A phenylalanine on one of its helices marks the binding site of the target, a 4Fe-4S binding protein from Clostridia. The binder is a helical miniprotein of 64 residues. All structures and binding outcomes here are computed, and none comes from an assay.

Target sequence: MAFLIDSDKCIGCGACAFVCLFDVPVPTDENKLKYIIDIKNCLGCGQCEDVCPNNAIFPAPGHKRIAKVFIDQDKCIGCSICARVCVTKAPQGKVREPFTIDQSKCIQCGLCAAKCKHEAIIVEYLD

Starting binder: SRLRRLRRELRYLIYYFRYHPSPKYSAKMRERVLINLDIARELIKNGDLEFAERIIRKYKRAAQ

Predicted complex (target, then binder):
């Protein structure tokens, strides 16, 4: 799940790197003429796409951008795995009780859904 | 202490990006930075000081 940069549209402004929490977008060379995303490190949240002034950033083939992530209270057993893997600490709760996701902290990367073995995490996609 | 320093630096950065209208940063960039700084605050509350410090250091460089 990753985003890519169209080098023909990239103007080298660095806005994508500025907002990325994980510094994934990097300049292609010392001259900082263009930026590139190393897909191995990308979480797929799309923050870079939101800020690109020249619309150079797009989801890789097969990647759908996530609109919302939330937890089915009936399926969640409170194992806390989602809270441990979340980089922004958006899941809140107590062990052995259902967790909820603080939508103000969620960056819609989907890592918690990938790790939930009880299929309690519901992902809604854009488009 | 490390914790006290991080909290102080974080308060300064939130103030800077909220009230310092630099033409270098678009409204979308500024809004995202403020969200990222709120995330750093939560990381501090949860004891993940390493990641919180990385975020704070990143935006300190930008606020120079």
């Amino acid at each position: 799940m990753a985003f890519l940069i169209d080098s023909d549209k990239c103007i080298g402004c660095g806005a994508c790197a500025f907002v990325c929490l994980f510094d994934v977008p990097v300049p292609t060379d010392e001259n900082k003429l263009k930026y590139i995303i190393d897909i191995k490190n990308c979480l797929g949240c799309g923050q870079c796409e939101d800020v690109c002034p020249n619309n150079a950033i797009f989801p890789a083939p097969g990647h759908k951008r996530i609109a919302k992530v939330f937890i089915d209270q009936d399926k969640c057993i409170g194992c806390s795995i989602c809270a441990r893997v979340c980089v922004t600490k958006a899941p809140q709760g107590k062990v052995r009780e259902p967790f909820t996701i603080d939508q103000s902290k969620c960056i819609q990367c989907g890592l918690c859904a990938a790790k939930c073995k009880h299929e309690a995490i519901i992902v809604e996609y854009l488009d | 202490s490390r914790l006290r320093r991080l909290r102080r630096e974080l308060r300064y950065l939130i103030y800077y990006f909220r009230y310092h209208p630099s033409p270098k940063y678009s409204a979308k960039m500024r809004e995202r930075v403020l969200i990222n700084l709120d995330i750093a605050r939560e990381l501090i509350k949860n004891g993940d000081l390493e990641f919180a410090e990385r975020i704070i250091r990143k935006y300190k460089r930008a606020a120079q």

Initially, binder Phe17, Tyr25, Met29, Val33, Lys58, Tyr59 and Ala62 surround that phenylalanine, Phe18. Each variant mutates the parent, the best binder so far, and is compared with it.

Owing to Asn36 to Lys and Tyr59 to Leu, the predicted complex weakens greatly. In the parent, Asn36 hydrogen-bonds to the backbone of target Val19 and touches Leu21, while Tyr59 bonds to the backbone of target Phe18 and packs against it. Leucine cannot make that bond, but the variant has no reliable placement, and the two effects cannot be separated.

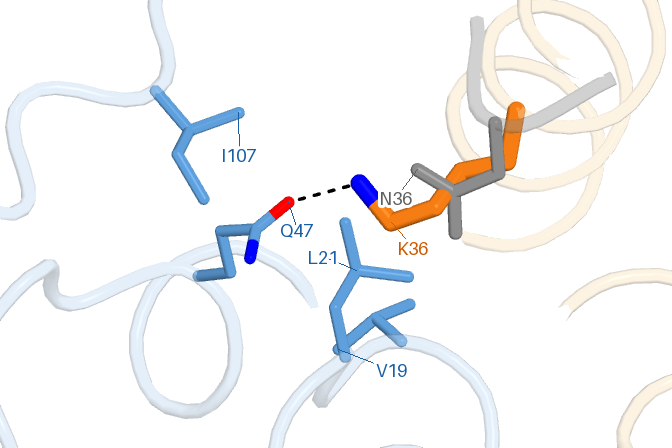
Asn36 to Lys near target Val19, Leu21, Gln47 and Ile107, with the old side chain gray, the new one orange and target residues blue. In every panel, a dashed line is a polar contact in that particular model; the description keeps to bonds found in a majority of the models.

The modeled complex suggests that Lys28 to His, on helix 2, loosens binding. Both side chains only graze target Asp50 and Val51, so contacts do not explain the decline. Losing positive charge near the aspartate may contribute.

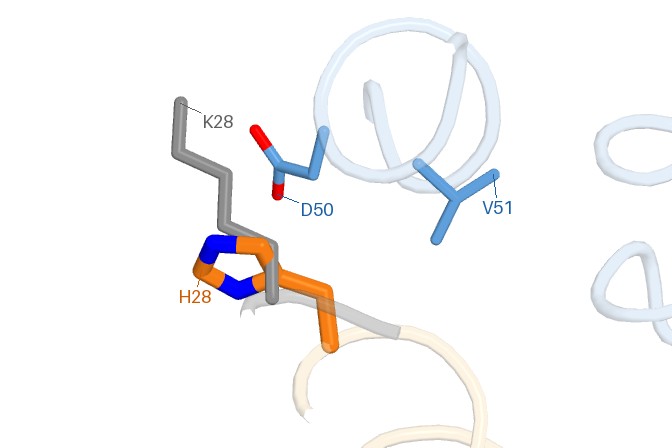
Lys28 to His beside target Asp50 and Val51.

Ile55 to Met and Tyr59 to Trp, both on helix 3, give a binder predicted to be much looser. Ile55 originally packs against target Leu21, near the bond from Tyr59 to Phe18. No dependable binding mode emerges, leaving the responsible mutation uncertain.

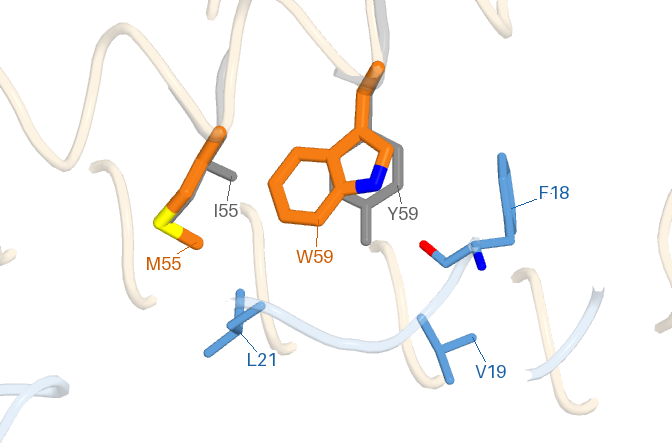
Tyr59 to Trp and Ile55 to Met, overlaid on the earlier design's pose, with target Phe18, Val19 and Leu21.

For Glu9 to Asp with Ile35 to Lys, computed affinity improves. Position 9, on helix 1, makes no lasting target contact in either form. Ile35 brushes target Ser104, and lysine also brushes Cys106. A polar side chain may suit this loop, although such light contacts settle little. Both mutations pass into the new parent.

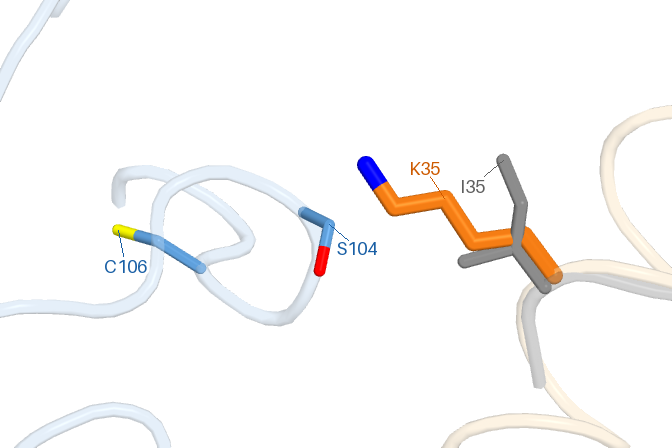
Ile35 to Lys beside target Ser104 and Cys106.

When Val33 to Ser and Asn36 to Thr are introduced on helix 2, the modeled complex is much weaker. Ser33 still touches target Phe18, but with less nonpolar surface. Thr36 retains Leu21 and loses the Val19 backbone bond, perhaps because it is too short. Binder Lys28 gains a bond to the target Asp50 backbone, while Glu42 and Ile55 lose packing.

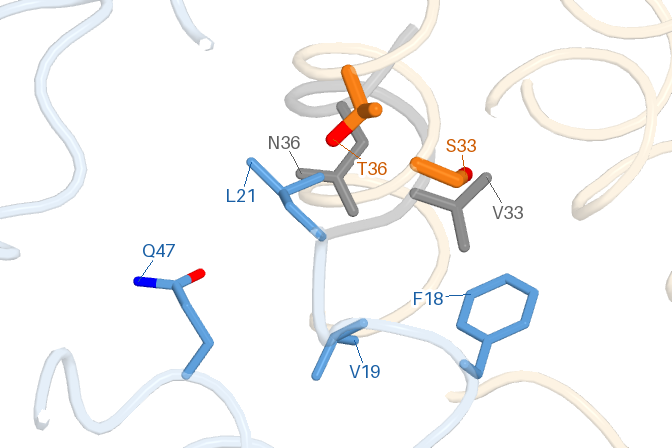
Asn36 to Thr and Val33 to Ser with target Phe18, Val19, Leu21 and Gln47.

The variant with Glu42 to Lys and Phe51 to Tyr is expected to bind less strongly. Position 42 trades its salt bridge with target Lys105 for a hydrogen bond to Ser104, leaving positive side chains together. Tyr51 keeps target Val87 and bonds to the Leu21 backbone, but leaves Phe22. The new bonds apparently fail to repay these losses.

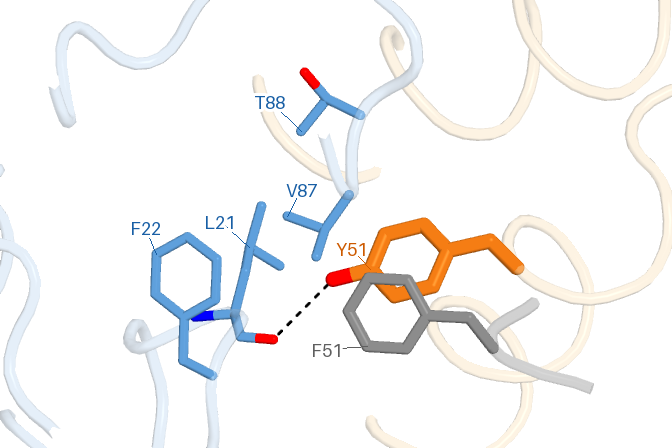
Phe51 to Tyr with target Leu21, Phe22, Val87 and Thr88.

With Leu43 to Tyr and Tyr59 to Trp, the predicted complex weakens sharply. Tyr43 keeps the packing on target Lys89 and adds a bond to the Val87 backbone. Trp59 preserves both interactions with target Phe18 and extends to Val19 and Leu21. These richer contacts do not explain the result, though the larger rings may strain the fit.

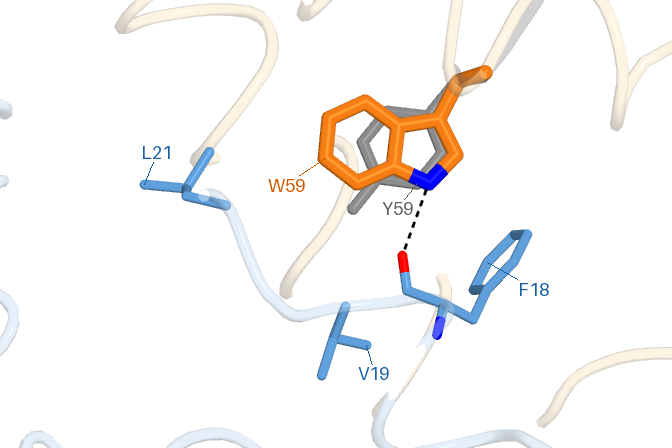
Tyr59 to Trp against target Phe18, Val19 and Leu21.

Modeling suggests that Lys58 to Asn, on helix 3, greatly loosens binding. The lysine packs along target Phe18, bonds to the backbones of Ala17 and Cys20, and forms a salt bridge with Asp23. Short, neutral asparagine yields no reliable placement. This single mutation implies that reach and positive charge help anchor the binder.

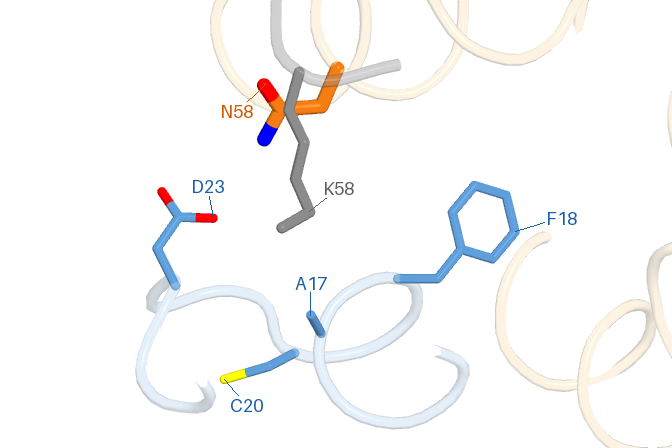
Lys58 to Asn with target Ala17, Phe18, Cys20 and Asp23.

Glu42 to Trp, on helix 2, produces a binder predicted to be tighter. The salt bridge with target Lys105 disappears, but tryptophan packs against Lys89, Gln92 and Lys105 and bonds to the Lys89 backbone. Its broad ring plausibly suits the hydrocarbon stems of these side chains. Although binder Leu43 and Phe51 lose contact with Lys89 and Val87, respectively, this variant becomes the parent.

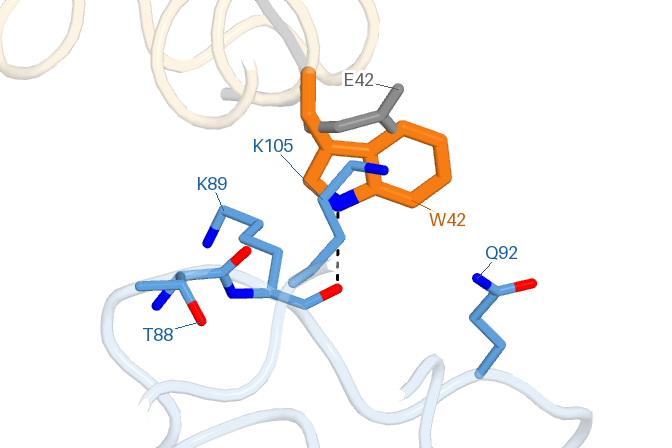
Glu42 to Trp among target Thr88, Lys89, Gln92 and Lys105.

For Met29 to Phe with Trp42 to Glu, computed affinity falls steeply. Phe29 adds target Val19 to the methionine's contacts with Ala15, Phe18 and Val51, but binder Phe17 and Val33 lose Phe18, suggesting crowding. Glu42 touches only target Lys105, and reversing the previous gain probably explains part of the decline.

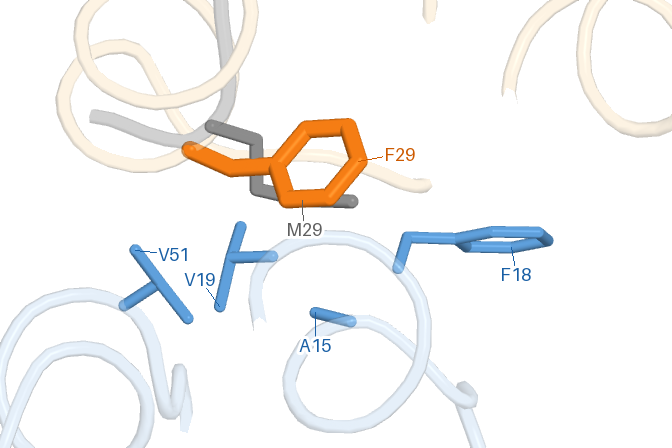
Met29 to Phe with target Ala15, Phe18, Val19 and Val51.

When Ile39 to Phe and Lys58 to Leu are combined, the modeled complex is far weaker. Ile39 originally packs on target Thr88, and Lys58 in this parent also bonds to the Phe18 backbone. No credible arrangement is found. Leucine offers neither hydrogen bonds nor charge, consistent with the asparagine result, although Phe39 may also contribute.

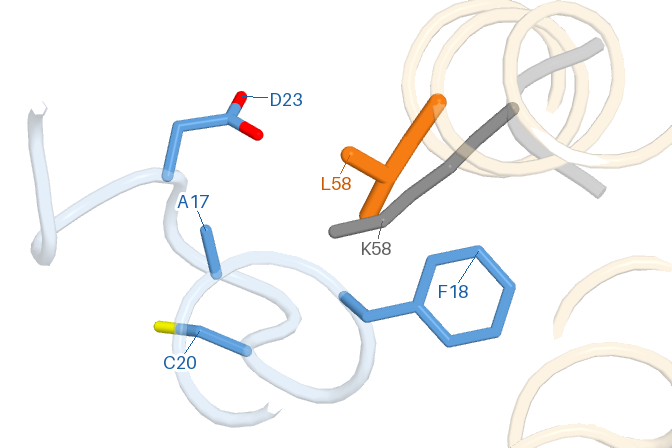
Lys58 to Leu with target Ala17, Phe18, Cys20 and Asp23.

The variant with Ala27 to Pro and Arg32 to Lys is expected to bind more strongly. Position 27 has no steady target contact, though proline can suit the start of a helix. Lys32 keeps the arginine's packing on target Val19 and bond to Gln47, and adds a salt bridge with Asp50, despite nearby Arg65. Binder Lys35 now bonds to the Cys106 backbone, Met29 reaches Val19, and Leu43 regains Lys89. Both mutations are carried forward, their separate contributions unknown.

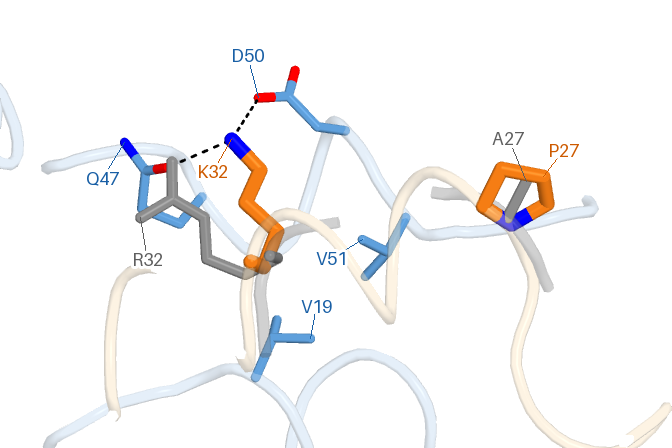
Arg32 to Lys and Ala27 to Pro with target Val19, Gln47, Asp50 and Val51.

Owing to Ala62 to Phe, on helix 3, the predicted complex weakens. Both residues pack on target Phe18, so the ring finds no new partner. Binder Arg54 gains a bond to the Phe22 backbone while Asn46 loses Lys89, suggesting that the extra bulk shifts the binder.

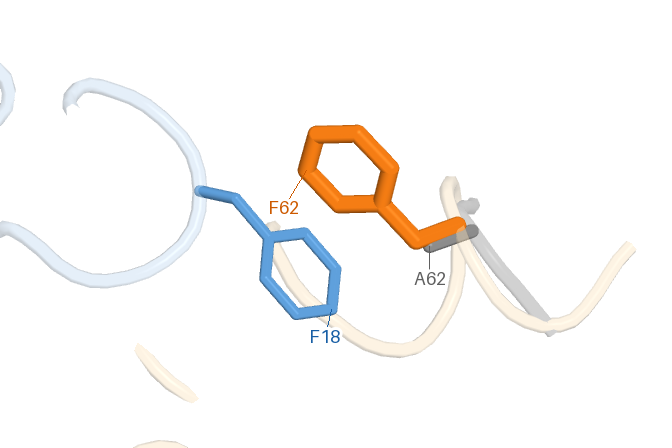
Ala62 to Phe beside target Phe18.

The model suggests that Lys35 to Arg leaves binding essentially unchanged. Arginine exchanges the bond to the target Cys106 backbone for one to Gln47 and packing on Ile107. The trade appears even, and the parent keeps lysine.

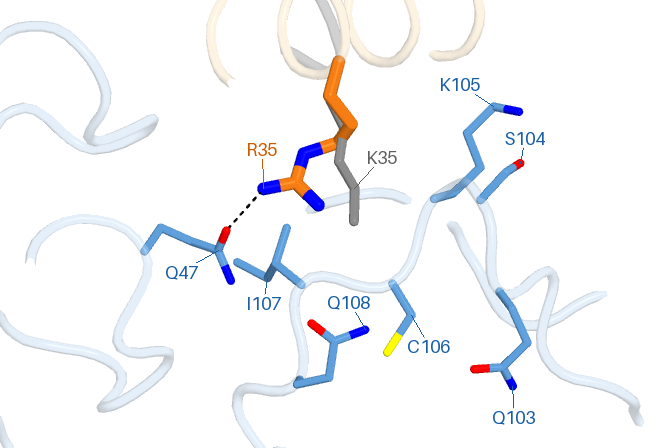
Lys35 to Arg near target Gln47 and the stretch from Gln103 to Gln108.

Ile39 to Tyr with Lys58 to Val gives a binder predicted to be far looser. The parent's Ile39 packs on target Thr88 and Lys105, where a ring may fit poorly, and valine cannot reproduce the polar interactions of Lys58. As with the other replacements of Lys58, placement is unreliable, so Tyr39 cannot be judged separately.

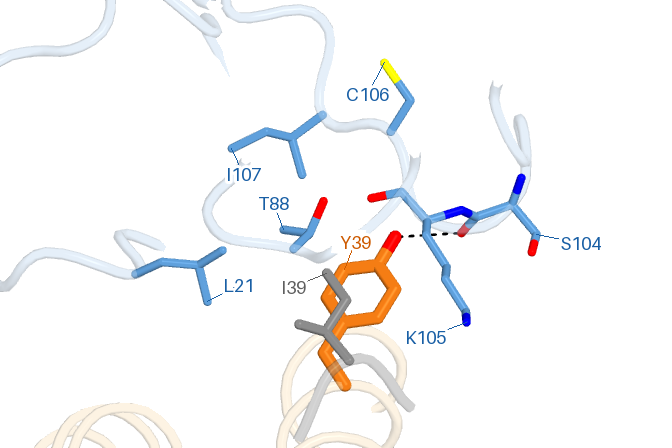
Ile39 to Tyr near target Leu21, Thr88 and Ser104 through Ile107.

For Ile39 to Glu, computed affinity drops sharply. Glutamate keeps target Thr88 but loses Lys105, despite their opposite charges. Binder Met29 leaves Val19, and the hydrogen bonds from Lys32 to Gln47 and Trp42 to Lys89 disappear. Compact nonpolar packing here seems to support much of helix 2.

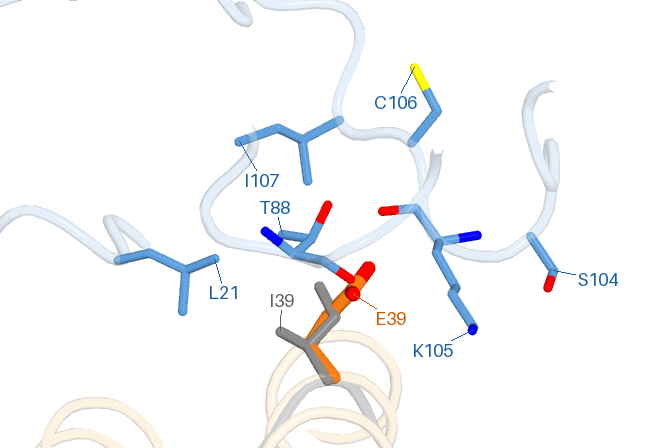
Ile39 to Glu near target Leu21, Thr88 and Ser104 through Ile107.

When Lys32 to Asn and Tyr59 to His are introduced, the modeled complex is much weaker. Asn32 retains target Val19 but loses Gln47 and Asp50. His59 still packs on target Phe18 without bonding to its backbone, and binder Lys58 loses its bond there too. Both replacements are probably too short for the original polar partners.

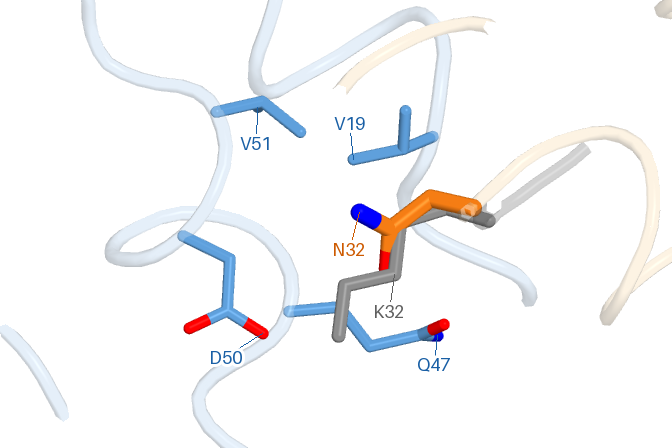
Lys32 to Asn with target Val19, Gln47, Asp50 and Val51.

The best design combines Glu9 to Asp, Ala27 to Pro, Arg32 to Lys, Ile35 to Lys and Glu42 to Trp. It is predicted to bind far more strongly than the starting binder, with a confidently modeled interface.

Final binder: SRLRRLRRDLRYLIYYFRYHPSPKYSPKMREKVLKNLDIARWLIKNGDLEFAERIIRKYKRAAQ

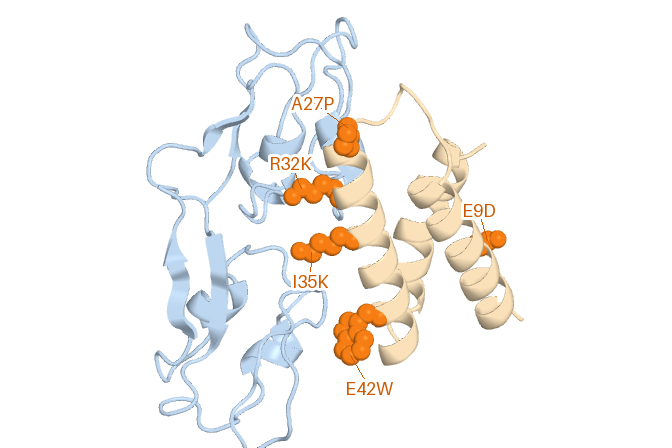
The final complex, with the target pale blue, the binder pale orange and side chains that differ from the start as orange spheres.

The predictions favor a binder that encloses target Phe18 with nonpolar side chains, including Met29, Val33 and a small Ala62, while hydrogen-bonding to the nearby backbone. Long, positive Lys58 serves that backbone and target Asp23. Asn36 and Tyr59 also supply backbone bonds, although their replacements are tested only alongside other mutations.

Along helix 2, the models favor lysine at 28 and 32 near target Asp50, lysine or arginine at 35, nonpolar isoleucine at 39 against Thr88 and Lys105, and tryptophan at 42 against Lys89, Gln92 and Lys105. They argue against shortening or neutralizing Lys58, placing an acid at 39, and adding bulk around target Phe18, even where a larger side chain makes more contacts.